# A nanobody against a TorD family chaperone, swap by swap

The target, a bacterial molecular chaperone of the TorD family: MVNEQTLNLLSAAAEWRLISLLLACPRGDWRPQIAALADEVRDEPLRRAAAAMALEASEGLYHTTFGPGGPAAPREVSHREYVVPGQSLAELLAYYEVFAFHSAIDEPPDHVAVEVDFMAYLCVKQAYAVSRGDQEQSDVAADAARRFVDDHLASIAEPLAKSLAGSGIAYLRLAADSLLRRVGPPRYVVPATGSALPVLLPDESSFACDAAIADDRLPGKPSR

The starting nanobody: EVQLLESGGGEVQPGGSLRLSCAASGFTYSDSSMSWYRQAPGKQREWVSVILFHGRTAYAESVKGRFTISRDNAKNTLYLQMSSLRAEDTAVYYCARLQISGGRTKDYSWGQGTLVTVKP

Structure prediction before any mutation:
């Protein structure tokens, strides 16, 4: 028996998945996937983004936009001046491991499309828990989604939307605006009071997670 | 009470090796992801490596191929094997615990650090 809350959560999951696909590199047979997701989504700006993607998107355009020298940076570490480099990646990997999330997107763990895909995943887990009357698991998934936005995704959404606003690429502007609307502005992060929380410089090259190798153990920072 | 006690620091020549240890107590070690960080004089602290509770590892690019993180859950001990040490590896090294309890709470705990000096 499917109730209204479960249906609302599945609708939200479809929206997150569409945003993820819009912000991912358009590889493979992406057009049928976009069309199918757009049919499940009622949000008009997202439906317009999907239609625009069908007309505008290519791997080349994506690389020009998000690659070196492009107007926008798709990775969280590029937007985190005040946070320990690598702390975000360690946290993201821990979130994904705790929830058994395995992204199908061939990008680093802090790529916006991967982080948004995790939000879709959490929405589906929450919908499943609600459908079973499992309030504890529903609360766990909901809390994780809220904290993940605050800890990670919010650091990307507004800078990304600003970078894409002037790009002239309608589908990306619409996707980034839709993400920002759901996520809100960056959360101000200061060193925690009490025990020392380190503050480090960004180092994007240090987090080249090896999706192509698929084994994170190939190569063989405390307390109080 | 959570305690993290680093050891194994010292003075070493360029190209040398050291093995750092971190003894952990006061929490369920096998459920925690563990990290190494370092802070060089006059610099901000930087992440070095993480080992997740299921054993997956990741490394900062600056140490990849030279440092190996490992854990011994029976001894509640975290290790960092450092090789091919360079002057820029000189820093205080910190052991850190990160635990995400089903997404409800994110916990950080830190050790006091152990000094590694690579003579120029």
């Amino acid at each position: 028996m499917v109730n209204e809350q479960t249906l609302n959560l599945l609708s939200a999951a479809a929206e997150w998945r569409l945003i993820s696909l819009l912000l991912a590199c358009p590889r493979g047979d992406w057009r049928p996937q976009i069309a199918a997701l757009a049919d499940e989504v009622r949000d008009e700006p997202l439906r317009r983004a999907a239609a625009a993607m069908a007309l505008e998107a290519s791997e080349g355009l994506y690389h020009t936009t998000f690659g070196p020298g492009g107007p926008a940076a798709p990775r969280e570490v590029s937007h985190r001046e005040y946070v320990v480099p690598g702390q975000s990646l360690a946290e993201l990997l821990a979130y994904y491991e705790v929830f058994a999330f395995h992204s199908a997107i061939d990008e680093p763990p802090d790529h916006v499309a991967v982080e948004v895909d995790f939000m879709a995943y959490l929405c589906v887990k929450q919908a499943y828990a609600v459908s079973r009357g499992d309030q504890e698991q529903s609360d766990v998934a909901a809390d994780a989604a809220r904290r993940f936005v605050d800890d990670h995704l919010a650091s990307i959404a507004e800078p990304l939307a600003k970078s894409l606003a002037g790009s002239g690429i309608a589908y990306l502007r619409l996707a980034a605006d839709s993400l920002l609307r759901r996520v809100g502005p960056p959360r101000y992060v200061v060193p925690a009071t009490g025990s020392a929380l380190p503050v480090l410089l960004p180092d994007e090259s240090s987090f080249a997670c090896d999706a192509a190798i698929a084994d994170d153990r190939l190569p063989g920072k405390p307390s109080r | 009470e959570v305690q993290l006690l680093e050891s194994g620091g010292g003075e070493v020549q360029p190209g040398g090796s050291l093995r750092l240890s971190c003894a952990a107590s006061g929490f369920t070690y096998s459920d925690s992801s563990m990290s190494w960080y370092r802070q060089a004089p006059g610099k901000q602290r930087e992440w070095v490596s993480v080992i997740l509770f299921h054993g997956r590892t990741a490394y900062a690019e600056s140490v990849k191929g030279r440092f190996t993180i490992s854990r011994d859950n029976a001894k509640n001990t975290l290790y960092l094997q450092m090789s091919s040490l360079r002057a820029e590896d000189t820093a205080v090294y910190y052991c850190a615990r990160l635990q995400i309890s089903g997404g409800r709470t994110k916990d950080y705990s830190w050790g006091q650090g152990t000094l590694v000096t690579v003579k120029p």

The site was mainly a helical stretch of the target, from Gln87 to Val98, where acidic Glu91 and Glu97 flanked Leu93, Ala94 and Tyr95. The binder's CDR2 loop lay against Glu97, its CDR3 loop around Glu91, and its framework against target Val84 and Gly86. Numbering runs sequentially along each chain, not by an antibody scheme. Every structure and binding effect described here was computed, not measured.

## CDR3 and the target helix

The first trial, Ile100→Leu, diminished predicted binding. Binder Ile100 had rested against target Ala94 and Tyr95, whereas the leucine variant could not be placed reliably. The two side chains are the same size but branch differently, so shape probably mattered. The starting sequence remained the working design, the best so far and the basis for the next swap.

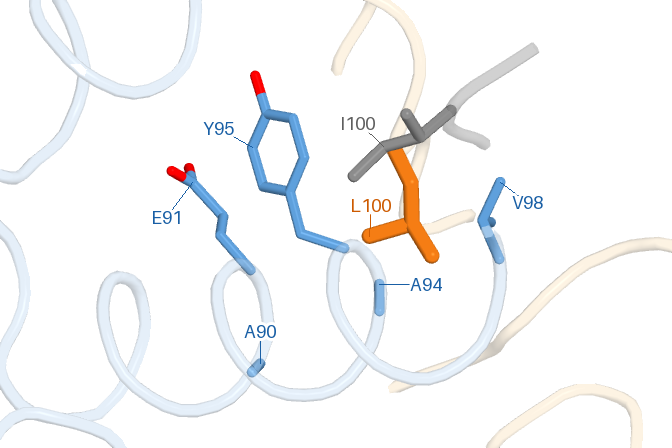
Ile100→Leu on the earlier pose near target Ala94 and Tyr95, with the old side chain gray, the new one orange and target residues blue. Dashes in these pictures mark polar contacts in a single prediction; the text goes by what most predictions agree on, which may be fewer bonds.

The Gly103→Asp variant's modelled grip was about as tight as before, and the swap was not kept. Binder Gly103 had only grazed target Phe99, Asp143, Ala144 and Arg147, and aspartate found no lasting partner. The pose shifted and binder Lys106 stopped packing against target Glu91, apparently at little net cost.

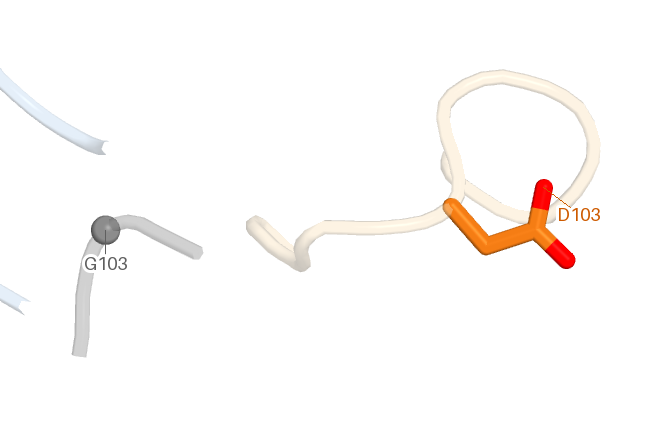
Gly103→Asp, with the old binder laid onto the new pose and no target residue near enough to draw.

Predicted binding after Ile100→Leu + Tyr108→Asp was reduced. Besides changing Ile100 again, this removed a binder ring that lay against target Gln87 and Glu91 and hydrogen-bonded to the latter. No dependable pose emerged. Glu91 might have repelled the aspartate, but the leucine had already been unfavorable alone.

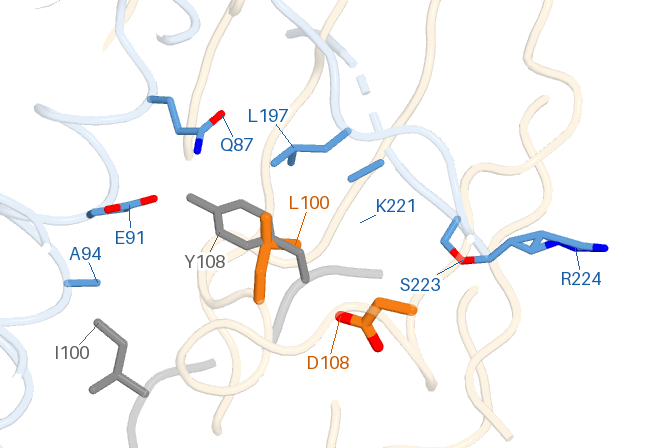
Ile100→Leu + Tyr108→Asp on the earlier pose, near target Gln87, Glu91 and Ala94.

With Thr57→Ile + Lys106→Pro, binding was expected to be poorer. Binder Thr57, in CDR2, had no regular partner, but Lys106 had formed salt bridges with target Glu91 and Asp151. Proline removes that charge and constrains the backbone, a plausible cause, although the pose was uncertain and neither swap was tried alone.

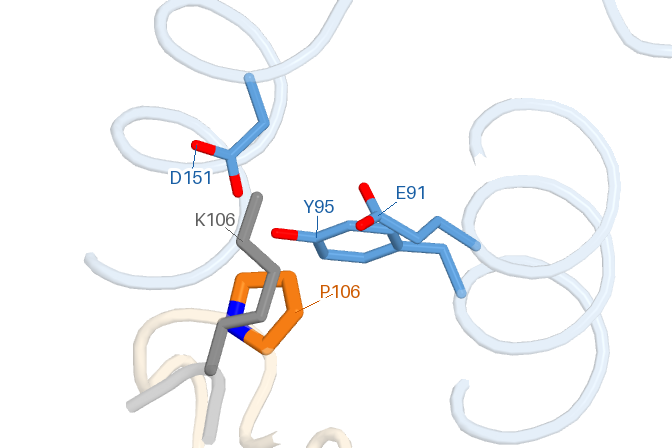
Lys106→Pro with target Glu91, Tyr95 and Asp151.

The Leu98→Ser mutant also showed diminished computed binding. Binder Leu98 had leaned on target Glu91, and the variant had no convincing placement. Small, polar serine presumably could not replace leucine's nonpolar packing. The working design was still the starting sequence.

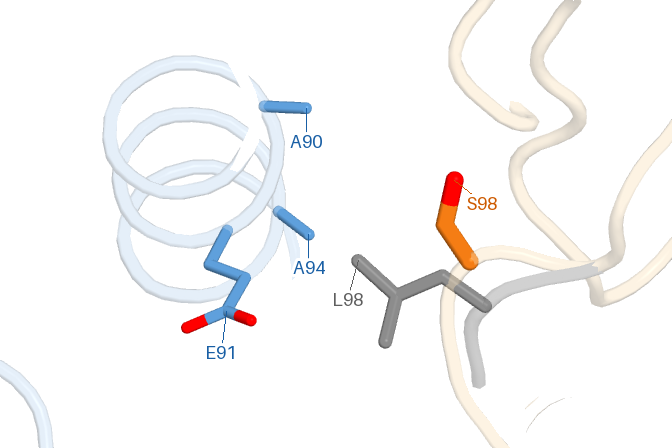
Leu98→Ser on the earlier pose, with target Ala90, Glu91 and Ala94.

## CDR2 and target Glu97

The His54→Ser variant's predicted grip was tighter than before. Serine kept the backbone and side-chain hydrogen bonds that histidine had made to target Glu97, while giving up the ring's packing. The pose shifted, and binder Arg56 gained a salt bridge to the same glutamate, perhaps because the smaller neighbor left it room. Ser54 entered the working design.

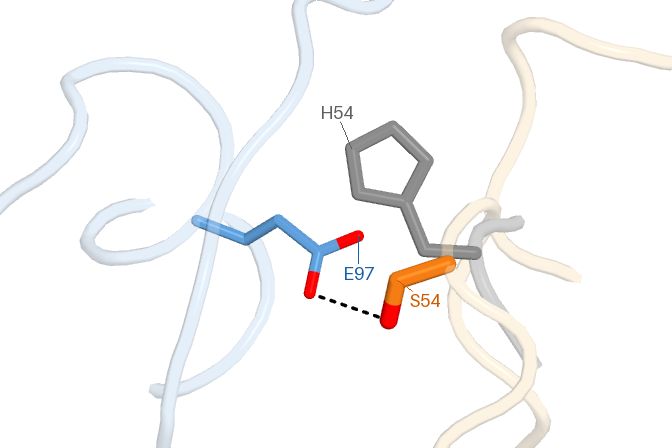
His54→Ser beside target Glu97.

Modelled binding after Arg56→Trp + Tyr108→Asn was greatly reduced. The pair removed both the arginine bridging to target Glu97 and the CDR3 tyrosine that hydrogen-bonded to target Gln87 and Glu91. The variant could not be positioned with confidence, and this trial alone could not divide the loss between the swaps.

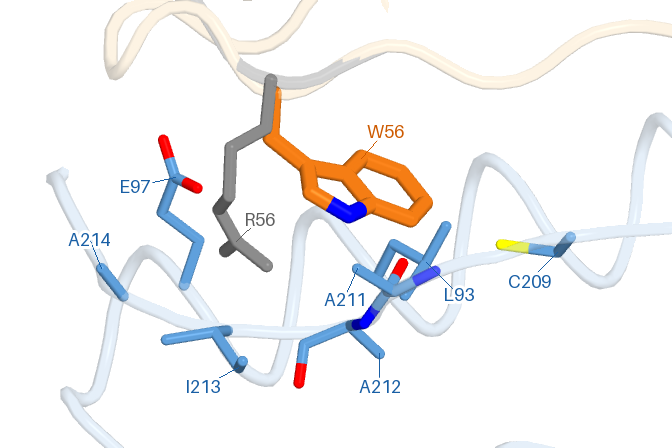
Arg56→Trp on the earlier pose, with target residues including Leu93 and Glu97.

With Arg56→Ser, binding was predicted to be poorer. The salt bridge to target Glu97 disappeared, serine made no consistent contact, and the binder sat differently. A long, positive side chain seemed useful beside that acid at this stage, and Arg56 stayed.

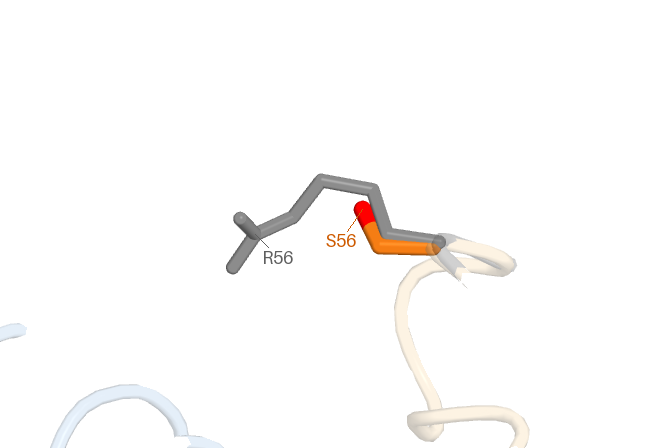
Arg56→Ser, with the old binder laid onto the new pose and no target residue within drawing distance.

The Phe53→Pro mutant showed enhanced predicted binding. Proline packed against target Glu97 as phenylalanine had, but the pose moved and binder Arg104, over in CDR3, gained a backbone hydrogen bond to target Arg147. Proline may have stiffened CDR2 in a shape that seated the whole binder better. Pro53 joined Ser54 in the working design.

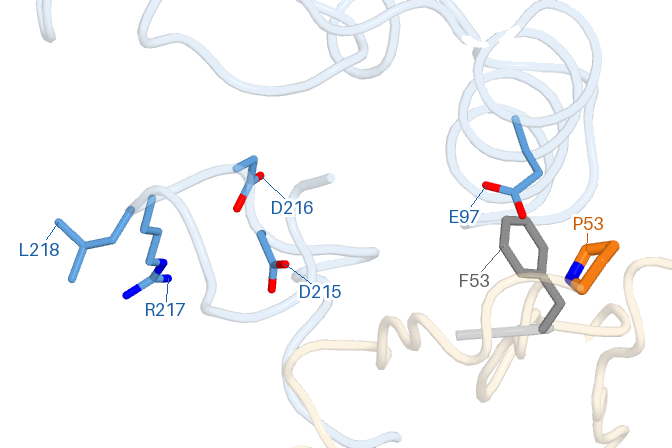
Phe53→Pro with target Glu97 and Asp215 through Leu218.

## Around target Gln87 and Glu91

The Arg56→Asn + Leu98→Arg variant's computed grip was far looser than before. By then binder Arg56 only brushed target Glu97, while Leu98 still pressed against Glu91. Arginine beside a glutamate sounds attractive, but it may not have fitted the space leucine filled. With two swaps and no trustworthy pose, that remained a guess.

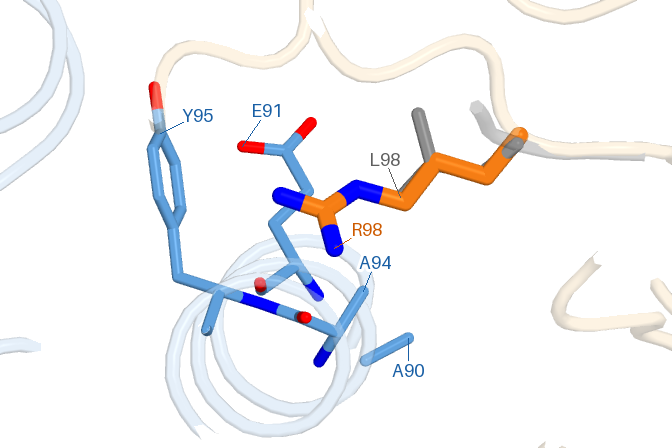
Leu98→Arg on the earlier pose, with target Ala90, Glu91, Ala94 and Tyr95.

Predicted binding after Tyr108→Asn alone was sharply reduced. The binder's tyrosine had both packed against and hydrogen-bonded to target Gln87 and Glu91, and the variant had no reliable pose. Asparagine can form hydrogen bonds, but probably lacked the reach and broad surface. This swap could have accounted for much of the earlier loss alongside Arg56→Trp.

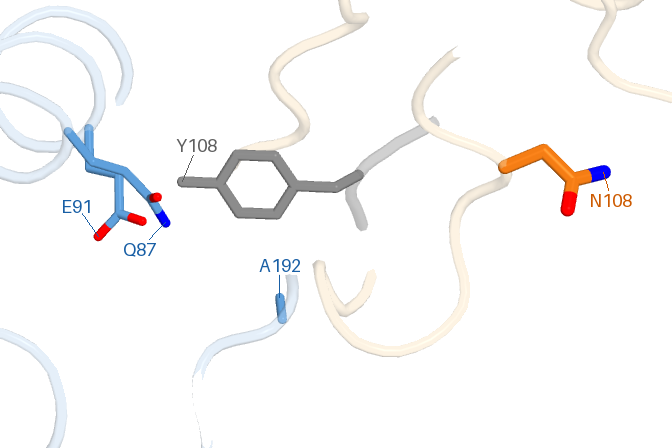
Tyr108→Asn on the earlier pose, with target Gln87, Glu91 and Ala192.

With Tyr108→Val, binding was again expected to be far poorer. Valine held no steady contact. As the pose shifted, binder Gln44 lost its packing against target Pro85, and binder Arg104 its backbone hydrogen bond to target Arg147. Neither small polar nor small nonpolar residues had replaced tyrosine, suggesting that the site favored a ring carrying a hydroxyl at full reach. The working design was unchanged.

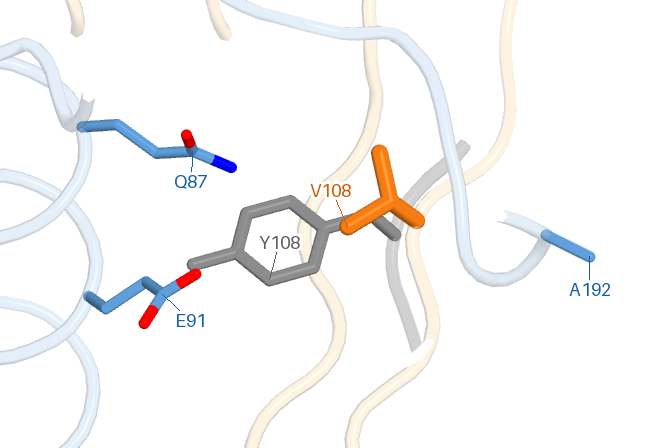
Tyr108→Val with target Gln87, Glu91 and Ala192.

## The CDR3 tip and target Arg147

The Gly103→Ser + Arg104→Gly mutant showed greatly enhanced predicted binding. Binder Ser103 retained glycine's backbone hydrogen bond to target Arg147, and added a side-chain bond to it and a backbone-to-backbone bond with target Ala144. Binder position 104 gave up its salt bridge to target Asp143 and its backbone bond to Arg147, bonding instead through its backbone to target Tyr95. In the shifted pose, binder Leu98 also reached target Ala94.

Glycine's flexibility may have let the loop settle where serine's hydroxyl was useful, but neither swap could be credited separately. Both entered the working design.

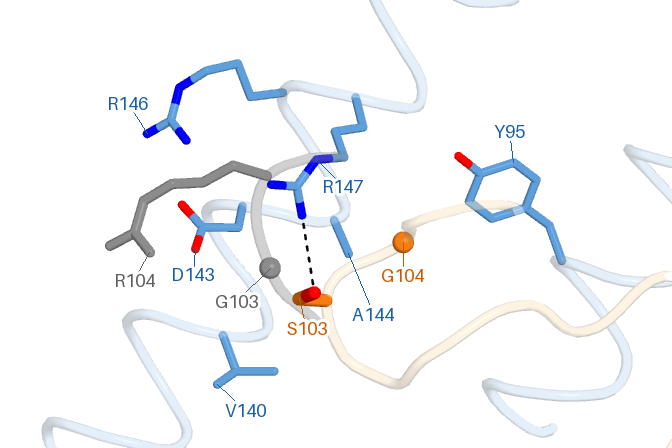
Gly103→Ser + Arg104→Gly with target residues including Tyr95, Asp143, Ala144 and Arg147.

## CDR2 beside target Leu93

The Leu52→Phe variant's modelled grip was looser than before. Phenylalanine kept leucine's packing against target Leu93 and Glu97 and added Ala94, while binder Arg56 regained its salt bridge. However, the pose moved, costing binder Pro53 its packing and Ser54 its backbone hydrogen bond, both with target Glu97. The larger ring probably displaced its neighbors, and Leu52 was retained.

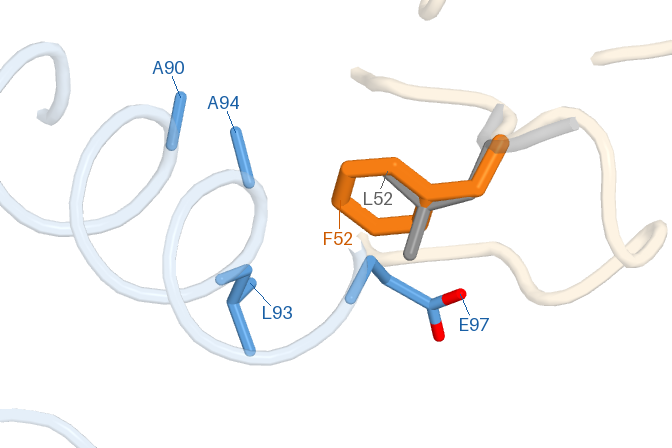
Leu52→Phe, with the old binder laid onto the new pose, near target Ala90, Leu93, Ala94 and Glu97.

## The whole interface

The best design overall carried Phe53→Pro + His54→Ser + Gly103→Ser + Arg104→Gly. Its interface was modelled with confidence, and its predicted binding was far better than that of the starting nanobody.

Its sequence: EVQLLESGGGEVQPGGSLRLSCAASGFTYSDSSMSWYRQAPGKQREWVSVILPSGRTAYAESVKGRFTISRDNAKNTLYLQMSSLRAEDTAVYYCARLQISGSGTKDYSWGQGTLVTVKP

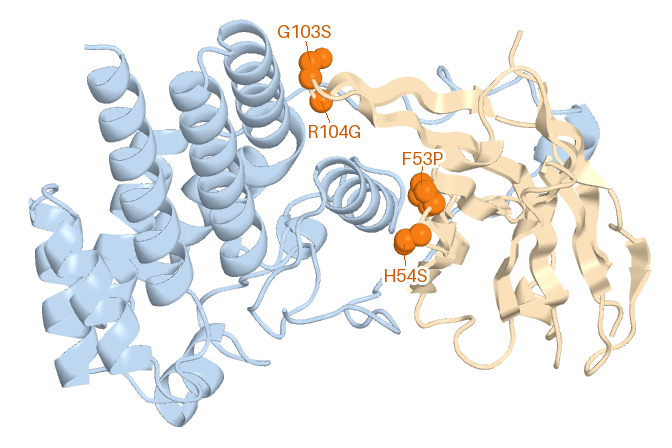
The final complex, with the target pale blue, the binder pale orange and side chains that differ from the start as orange spheres.

Around target Glu91, the predictions favored a binder with nonpolar leucine at 98, β-branched isoleucine at 100, positive lysine at 106 and, especially, tyrosine at 108. Around target Glu97, they favored a compact CDR2 with Leu52, Pro53 and a small hydrogen-bonding Ser54, with Arg56 retained although its salt bridge came and went. At the CDR3 tip, they preferred Ser103 and Gly104 together, hydrogen-bonded to target Ala144, Arg147 and Tyr95. Framework residues, including binder Tyr37, Trp47 and Trp110, added packing but were never varied.

The predictions argued against shrinking Tyr108, making Leu98 polar, changing the branching of Ile100, enlarging Leu52 or trimming Arg56 to serine. Proline at 106 and arginine at 98 also looked unfavorable, though each was tried only alongside another swap.